# Designing a nanobody against TerB

The target is the tellurite resistance protein TerB, or possibly one domain of it. The binding site combines an acidic, partly hydrophobic helical surface with a neighbouring loop and the tail at the end of the chain.

Target sequence: MEDTDLVASLIPAIEQQLESPETPFVKKTYERLMKDEETDEEDVLYMMAICLADESNRMFIDKRDFDIARYKELLDALPEIPQG

Starting nanobody: QVQLQESGGGLVQAGGSLRLSCAASGRISRFAYMGWYRQAPGKEREFVATITLGGRTEYADSVKGRFTISRDNAKNTVYLQMNSLKPEDTAVYYCAASTSYVSSSSLGSPEAYDYWGQGTQVTVSS

A model of the two together, with the target as the first chain:
Amino acid sequence: MEDTDLVASLIPAIEQQLESPETPFVKKTYERLMKDEETDEEDVLYMMAICLADESNRMFIDKRDFDIARYKELLDALPEIPQG
Amino acid sequence: QVQLQESGGGLVQAGGSLRLSCAASGRISRFAYMGWYRQAPGKEREFVATITLGGRTEYADSVKGRFTISRDNAKNTVYLQMNSLKPEDTAVYYCAASTSYVSSSSLGSPEAYDYWGQGTQVTVSS
């Protein structure tokens, strides 16, 4: 039996977005959170993955397309994590 | 509104074990950290252990190897398995939680936690 952490499974998508010129706000959020030299990168990637998971879930609940503006708002609120 | 309720405290002989639980209830669905502090009579509240939503753990040096923190994210519950207990572990144990990630250096600071339980007494007799 394997327990799958669905948030952690989105970390590769966050890493792709960090390299993408299409989503510069993702890299900006990462850099903002990493300014503190004592910040653990694993926590930064995980909390950004929480934001991606939250908006992705909203697509299905609300039956709409991915909302980039909402995703950016969730990222801007980090390190406060979204509650669903 | 968030309520943290500890359970599992009690009286135990030195060398024994206890398992503490803390269940969160209320409107908060996710905590970035859940953890444990303790306070012995006449001493300041001290950090014991914390665990992030993603499973990363930190422990005070005094409990490493003897205590294990874990959490069940679906139940919003954190646990502290305490083995090889010593009289020095006698304290009121408090559950603490935060909805915000902070740097690793801040996890041992009580200011990192927004929510606190009422505490459960652990007494270790010699």
């Amino acid at each position: 039996m394997e327990d799958t952490d669905l948030v952690a499974s989105l970390i590769p998508a966050i890493e792709q977005q960090l390299e993408s010129p299409e989503t510069p706000f993702v890299k900006k959020t990462y850099e903002r959170l990493m300014k503190d030299e004592e910040t653990d990168e694993e926590d930064v990637l995980y909390m950004m993955a929480i934001c991606l998971a939250d908006e992705s879930n909203r697509m299905f609940i609300d039956k709409r397309d991915f909302d980039i503006a909402r995703y950016k708002e969730l990222l801007d609120a980090l390190p406060e994590i979204p509650q669903g | 509104q968030v309520q943290l309720q500890e359970s599992g405290g009690g009286l135990v002989q030195a060398g024994g074990s206890l398992r503490l639980s803390c269940a969160a209830s209320g409107r908060i669905s996710r905590f970035a950290y859940m953890g444990w502090y303790r306070q012995a009579p006449g001493k300041e509240r001290e950090f014991v252990a914390t665990i992030t939503l993603g499973g990363r753990t930190e422990y005070a040096d005094s409990v490493k190897g003897r205590f294990t923190i874990s959490r069940d994210n679906a139940k919003n519950t954190v646990y502290l398995q305490m083995n090889s207990l010593k009289p020095e572990d006698t304290a009121v144990y408090y559950c603490a939680a935060s909805t915000s990630y902070v740097s690793s250096s801040s996890l041992g600071s009580p200011e990192a936690y927004d929510y606190w339980g009422q505490g459960t007494q652990v007494t270790v007799s010699s």

The structures and effects on binding described here are computed, so they are plausible estimates rather than measurements. Numbering is sequential along each chain, and all mutations are in the nanobody, whose binding loops are CDR1, CDR2 and CDR3.

## CDR3 and CDR1 along the target's tail

Problem: What do S100R, S104D and A112S in CDR3 do to the starting design?

Solution: They are expected to enhance affinity, and this variant becomes the running best. Ser100's hydrogen bond to the backbone of target Pro79 gives way to an arginine lying against target Glu80, a plausible charge match. Asp104 sits near the like charges of target Asp40 and Asp43, while position 112 makes no lasting contact. No single mutation can be credited.

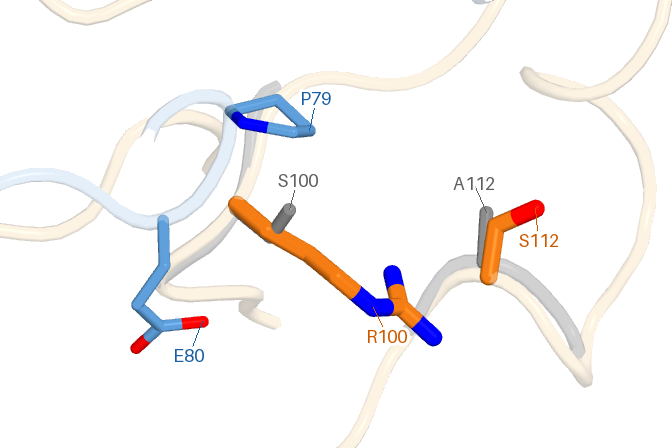
S100R and A112S with target Pro79 and Glu80, showing old side chains in gray, new ones in orange and target residues in blue. Each close-up shows one of several predicted models, with close polar atoms joined by dashes; a bond that most other predictions lack is treated as absent in the text.

Problem: What follows from pairing R30S in CDR1 with the reversion R100S?

Solution: The modelled interaction gets much weaker. Ser30 keeps a backbone hydrogen bond to target Gln83 but loses arginine's salt bridge to target Asp54, hydrogen bond to the Pro82 backbone and packing against Ile81 and Gln83. The nanobody shifts. Position 100 still meets target Glu80, so R30S is the likelier cause, though it is not isolated.

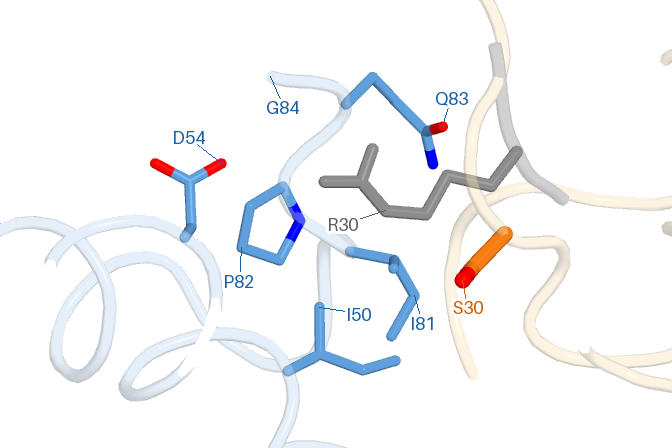
R30S with target Ile50, Asp54 and Ile81 through Gly84.

## CDR2 and CDR3 between helix and tail

Problem: How do L53Y and R56N in CDR2 fare alongside Y101F in CDR3?

Solution: The set is predicted to be strongly deleterious, and the nanobody cannot be placed reliably. In the running best, Leu53 rests on target Tyr46 and Ile50, Arg56 forms a salt bridge with target Asp43, and Tyr101 spans helix and tail. Lost charge at 56 or added bulk at 53 could be responsible.

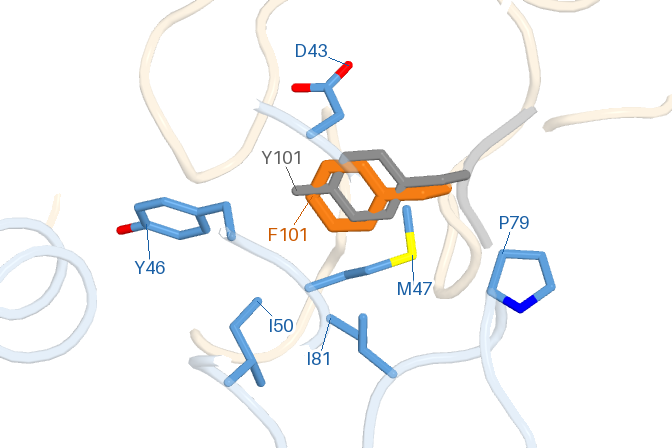
Y101F, one of this variant's mutations, with target Asp43, Tyr46, Met47, Ile50, Pro79 and Ile81.

Problem: What does Y101F do alone?

Solution: It is predicted to be neutral and is not kept. Like tyrosine, phenylalanine nestles against target Asp43, Met47 and Ile81 and makes a backbone hydrogen bond with Pro79. The hydroxyl appears dispensable, which points to the CDR2 mutations in the previous variant.

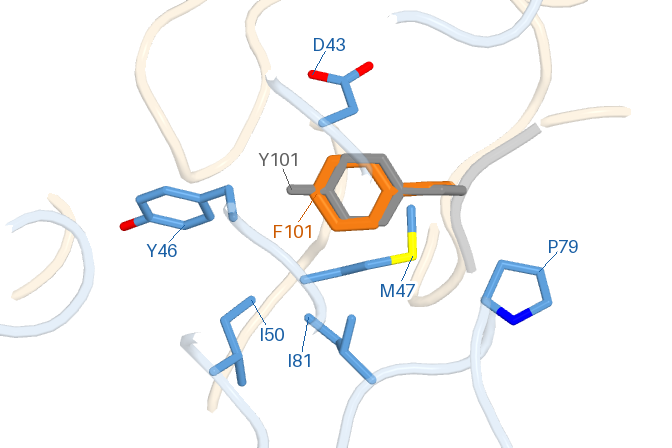
Y101F with target Asp43, Tyr46, Met47, Ile50, Pro79 and Ile81.

Problem: What if T99P and R100K accompany Y101F?

Solution: This combination is expected to reduce affinity. Thr99 hydrogen-bonds to target Glu80 and pairs backbones with target Ile81; proline, lacking both hydroxyl and amide hydrogen, does neither. Lys100 still touches target Glu80, but Phe101 loses the backbone bond to target Pro79. Proline plausibly disturbs the alignment of CDR3 with the tail, although R100K may contribute.

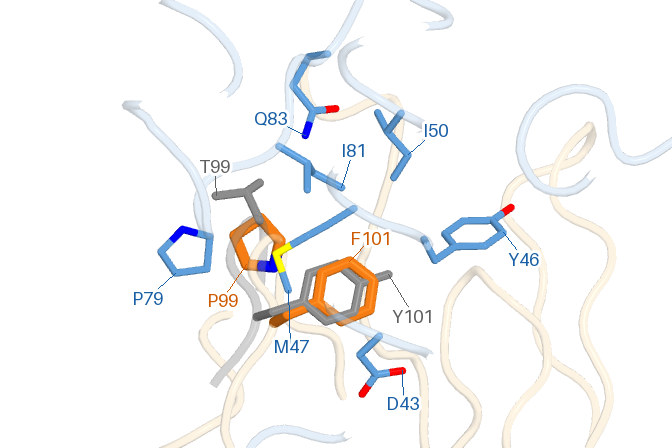
Y101F and T99P with target residues including Asp43, Met47, Pro79, Ile81 and Gln83.

## CDR1 beside the tail

Problem: How does the design respond to F31G?

Solution: Predicted binding diminishes sharply, with no dependable placement on the target. Phe31 only grazes target Ile81, so direct contacts do not explain this. Its ring may support a loop shape that flexible glycine cannot hold.

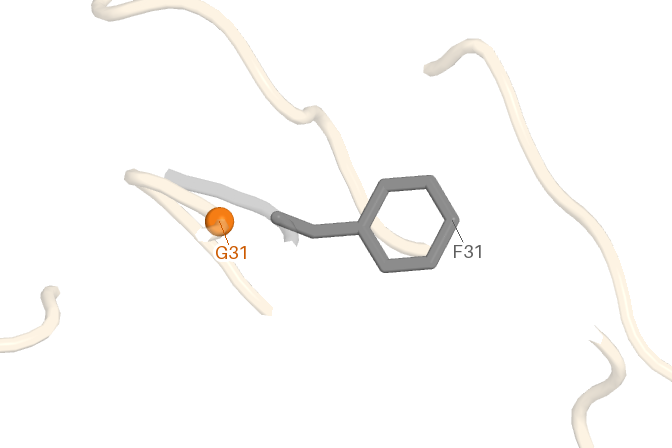
F31G, with no target residue close enough to draw.

Problem: What is the effect of R30L?

Solution: The modelled interaction gets weaker. Leucine retains contact with target Ile81 and the backbone bond to Gln83. Being nonpolar, it cannot replace arginine's bonds to target Asp54 and Pro82, suggesting that packing is only part of this position's job.

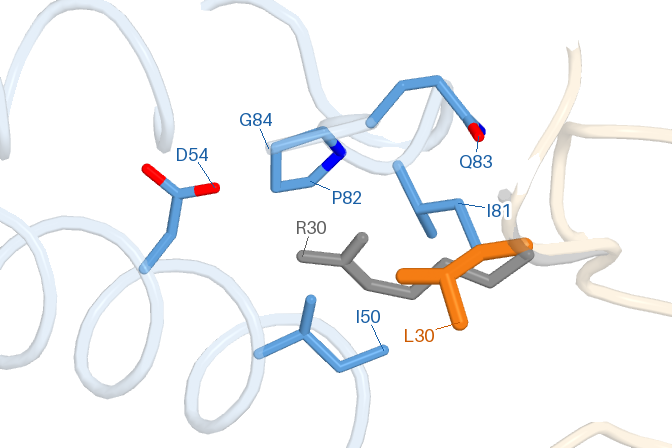
R30L with target Ile50, Asp54 and Ile81 through Gly84.

## CDR3 and CDR2 from the acidic patch to the tail

Problem: Does S105N in CDR3 change anything?

Solution: Expected affinity stays about the same, so Ser105 remains. Asparagine lies against target Glu38, which serine only brushes, and binder Arg56 gains a salt bridge to target Asp40. Extra contacts need not bring a predicted benefit.

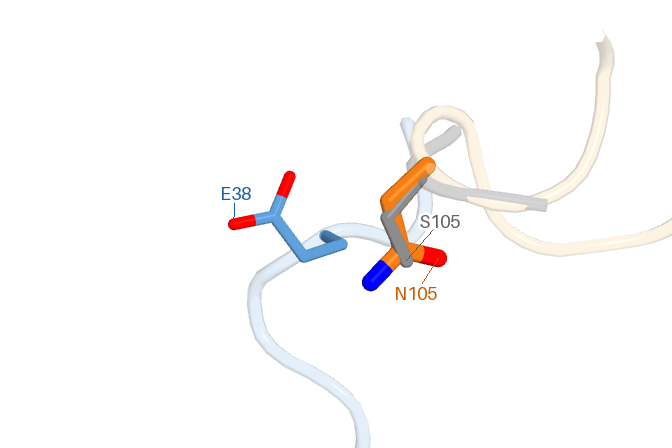
S105N with target Glu38.

Problem: What happens with G54Y and R56W in CDR2 plus S103Y in CDR3?

Solution: They are predicted to diminish binding greatly, and no convincing complex emerges. Gly54 sits at the edge of target Tyr46 and Ser103 against target Glu38, where large rings may not fit. Tryptophan also removes the charge that pairs with target Asp43. These effects cannot be separated.

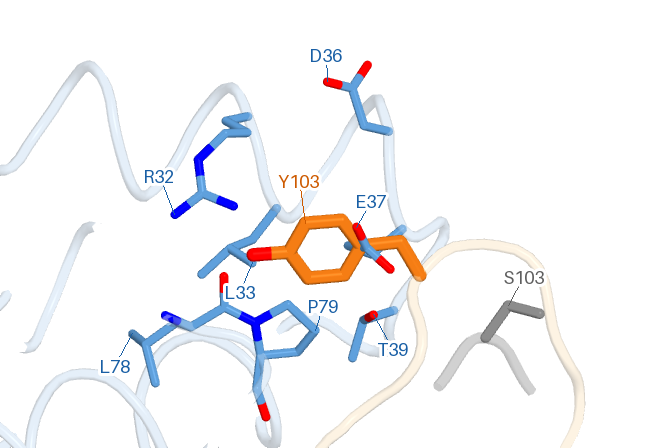
S103Y, with the variant laid onto the earlier design's pose, near target Arg32, Leu33, Asp36, Glu37, Thr39, Leu78 and Pro79.

Problem: How does T99Y compare with the running best?

Solution: It is expected to reduce affinity severely, leaving the binding geometry uncertain. Compact threonine bonds to both target Glu80 and the Ile81 backbone. Tyrosine is probably too bulky for that close approach.

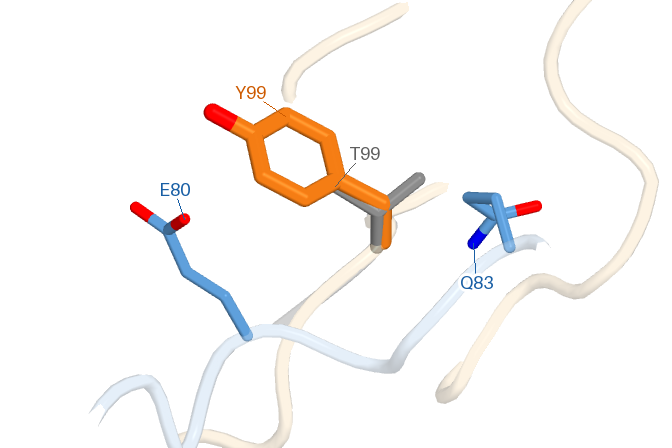
T99Y with target Glu80 and Gln83.

Problem: What does Y101T do?

Solution: This mutation is predicted to be highly deleterious, with no trustworthy bound arrangement. Threonine presumably cannot fill the space among target Asp43, Met47 and Ile81. Since phenylalanine is tolerated, the ring seems to be what matters.

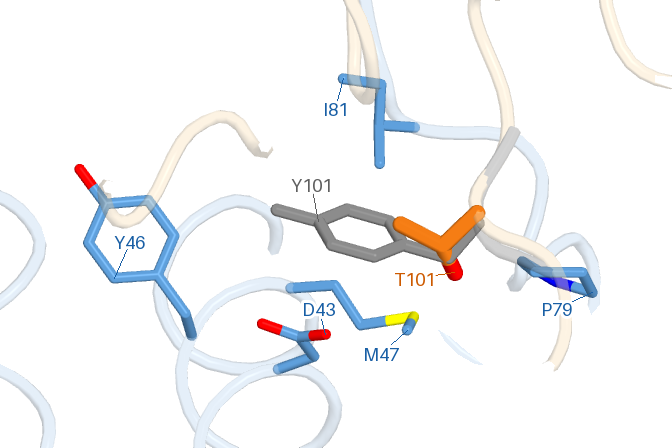
Y101T with target Asp43, Tyr46, Met47, Pro79 and Ile81.

Problem: What comes of L107R and S109Q in CDR3?

Solution: The pair is predicted to boost binding and joins the running best. Leu107 has no stable target contact, whereas Arg107 forms a salt bridge with target Asp43. Binder Arg56 also engages target Asp40, Glu42 and Asp43 more fully. Position 109 still lacks a lasting contact, so added positive charge is the likely, though unisolated, explanation.

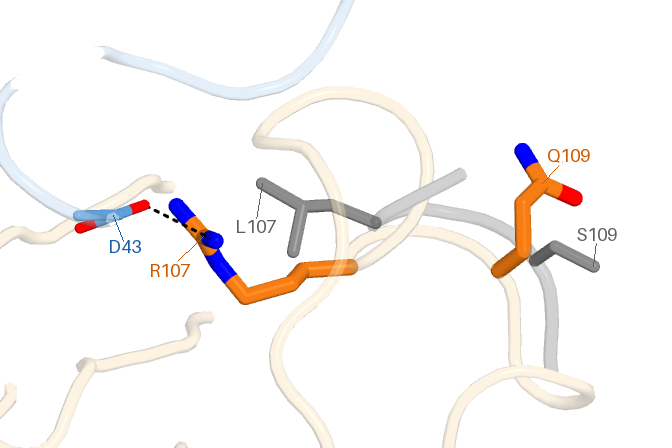
L107R and S109Q with target Asp43.

## CDR1 and its neighbours across tail and helix

Problem: With Arg107 and Gln109 in place, what do R30S and R100S do?

Solution: They are expected to reduce affinity. Ser30 again loses the bonds to target Asp54 and Pro82, while position 100 trades contact with target Pro79 for Glu80. The nanobody moves, and its Arg56 loses packing against the acidic patch. The added CDR3 salt bridge apparently cannot make up for these losses.

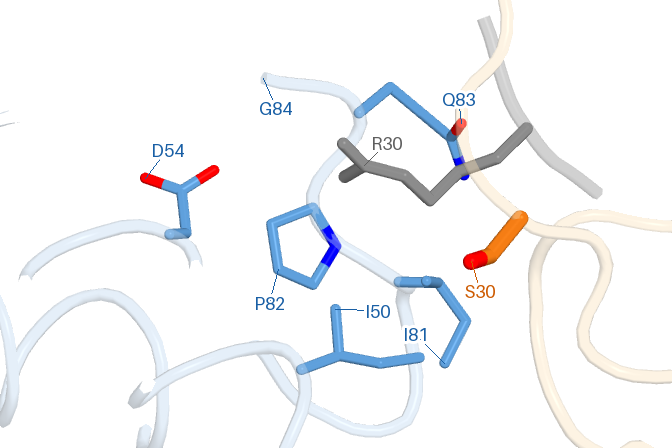
R30S with target Ile50, Asp54 and Ile81 through Gly84.

Problem: How does I28H in CDR1 fare?

Solution: It is predicted to be deleterious. Histidine leans on target Gln83, which isoleucine hardly reaches, but binder Ser29 loses a hydrogen bond to that same residue. The new packing may be worth less than the lost bond.

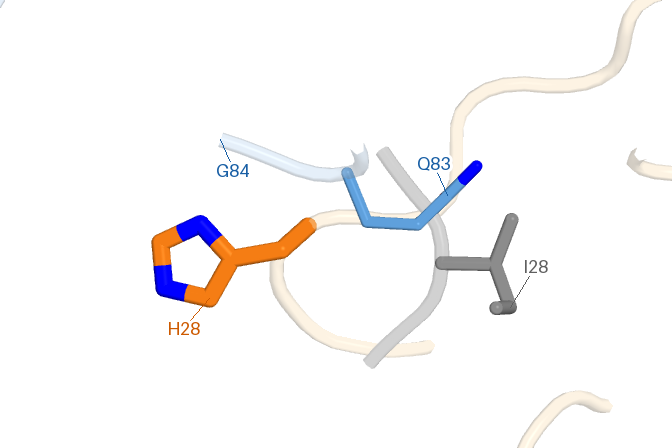
I28H, with the old binder laid onto the new pose, beside target Gln83 and Gly84.

Problem: What results from L53M in CDR2?

Solution: The modelled interaction gets stronger, and Met53 is carried forward. Like leucine, it covers target Tyr46 and Ile50, but its longer, flexible chain may fit them better. Binder Arg30 also settles against target Ile50 and Asp54, giving up packing against Gln83.

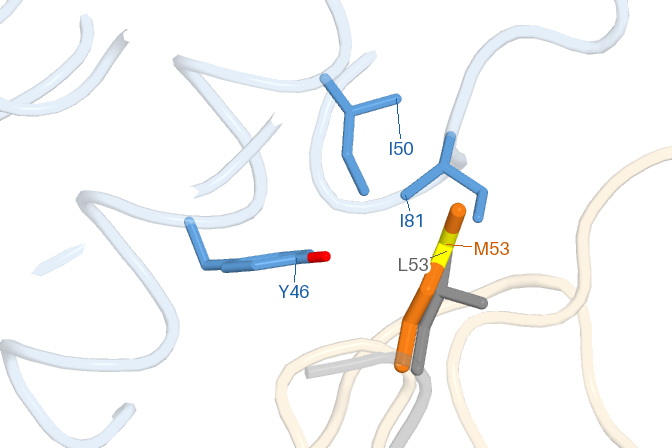
L53M with target Tyr46, Ile50 and Ile81.

Problem: What does R30T do in this setting?

Solution: Expected affinity falls steeply. Threonine touches target Ile50 and Ile81 and keeps the backbone bond to Gln83, but the nanobody shifts. As with serine and leucine, the bonds to target Asp54 and Pro82 disappear, which probably accounts for the loss.

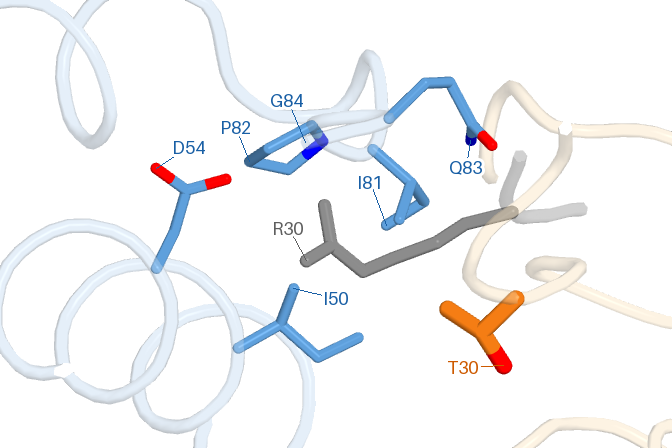
R30T with target Ile50, Asp54 and Ile81 through Gly84.

## The whole interface

The overall best design carries L53M, S100R, S104D, L107R, S109Q and A112S, and is predicted to bind far more strongly than the starting nanobody.

Final sequence: QVQLQESGGGLVQAGGSLRLSCAASGRISRFAYMGWYRQAPGKEREFVATITMGGRTEYADSVKGRFTISRDNAKNTVYLQMNSLKPEDTAVYYCAASTRYVSDSSRGQPESYDYWGQGTQVTVSS

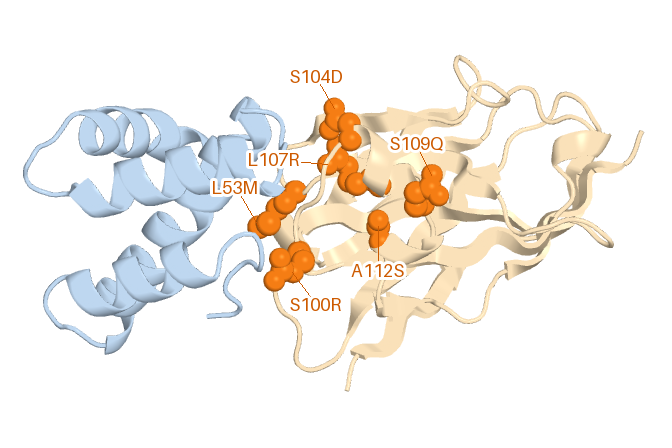
The final complex, with the target in pale blue, the binder in pale orange and side chains that differ from the start as orange spheres.

The predictions favor a binder that holds both tail and helix. Binder Arg30 links target Asp54 to the tail, while Ser29 hydrogen-bonds to target Gln83. In CDR3, compact Thr99 and an aromatic residue at 101, either tyrosine or phenylalanine, pair their backbones with the tail. Hydrophobic Met53 suits target Tyr46 and Ile50, and arginines at 56 and 107 complement the acidic patch around target Asp43.

They disfavor shorter, uncharged residues at binder position 30, histidine at 28, glycine at 31, tyrosine and probably proline at 99, and loss of the ring at 101. Combinations that remove Arg56 while adding large aromatics to CDR2 are also best avoided.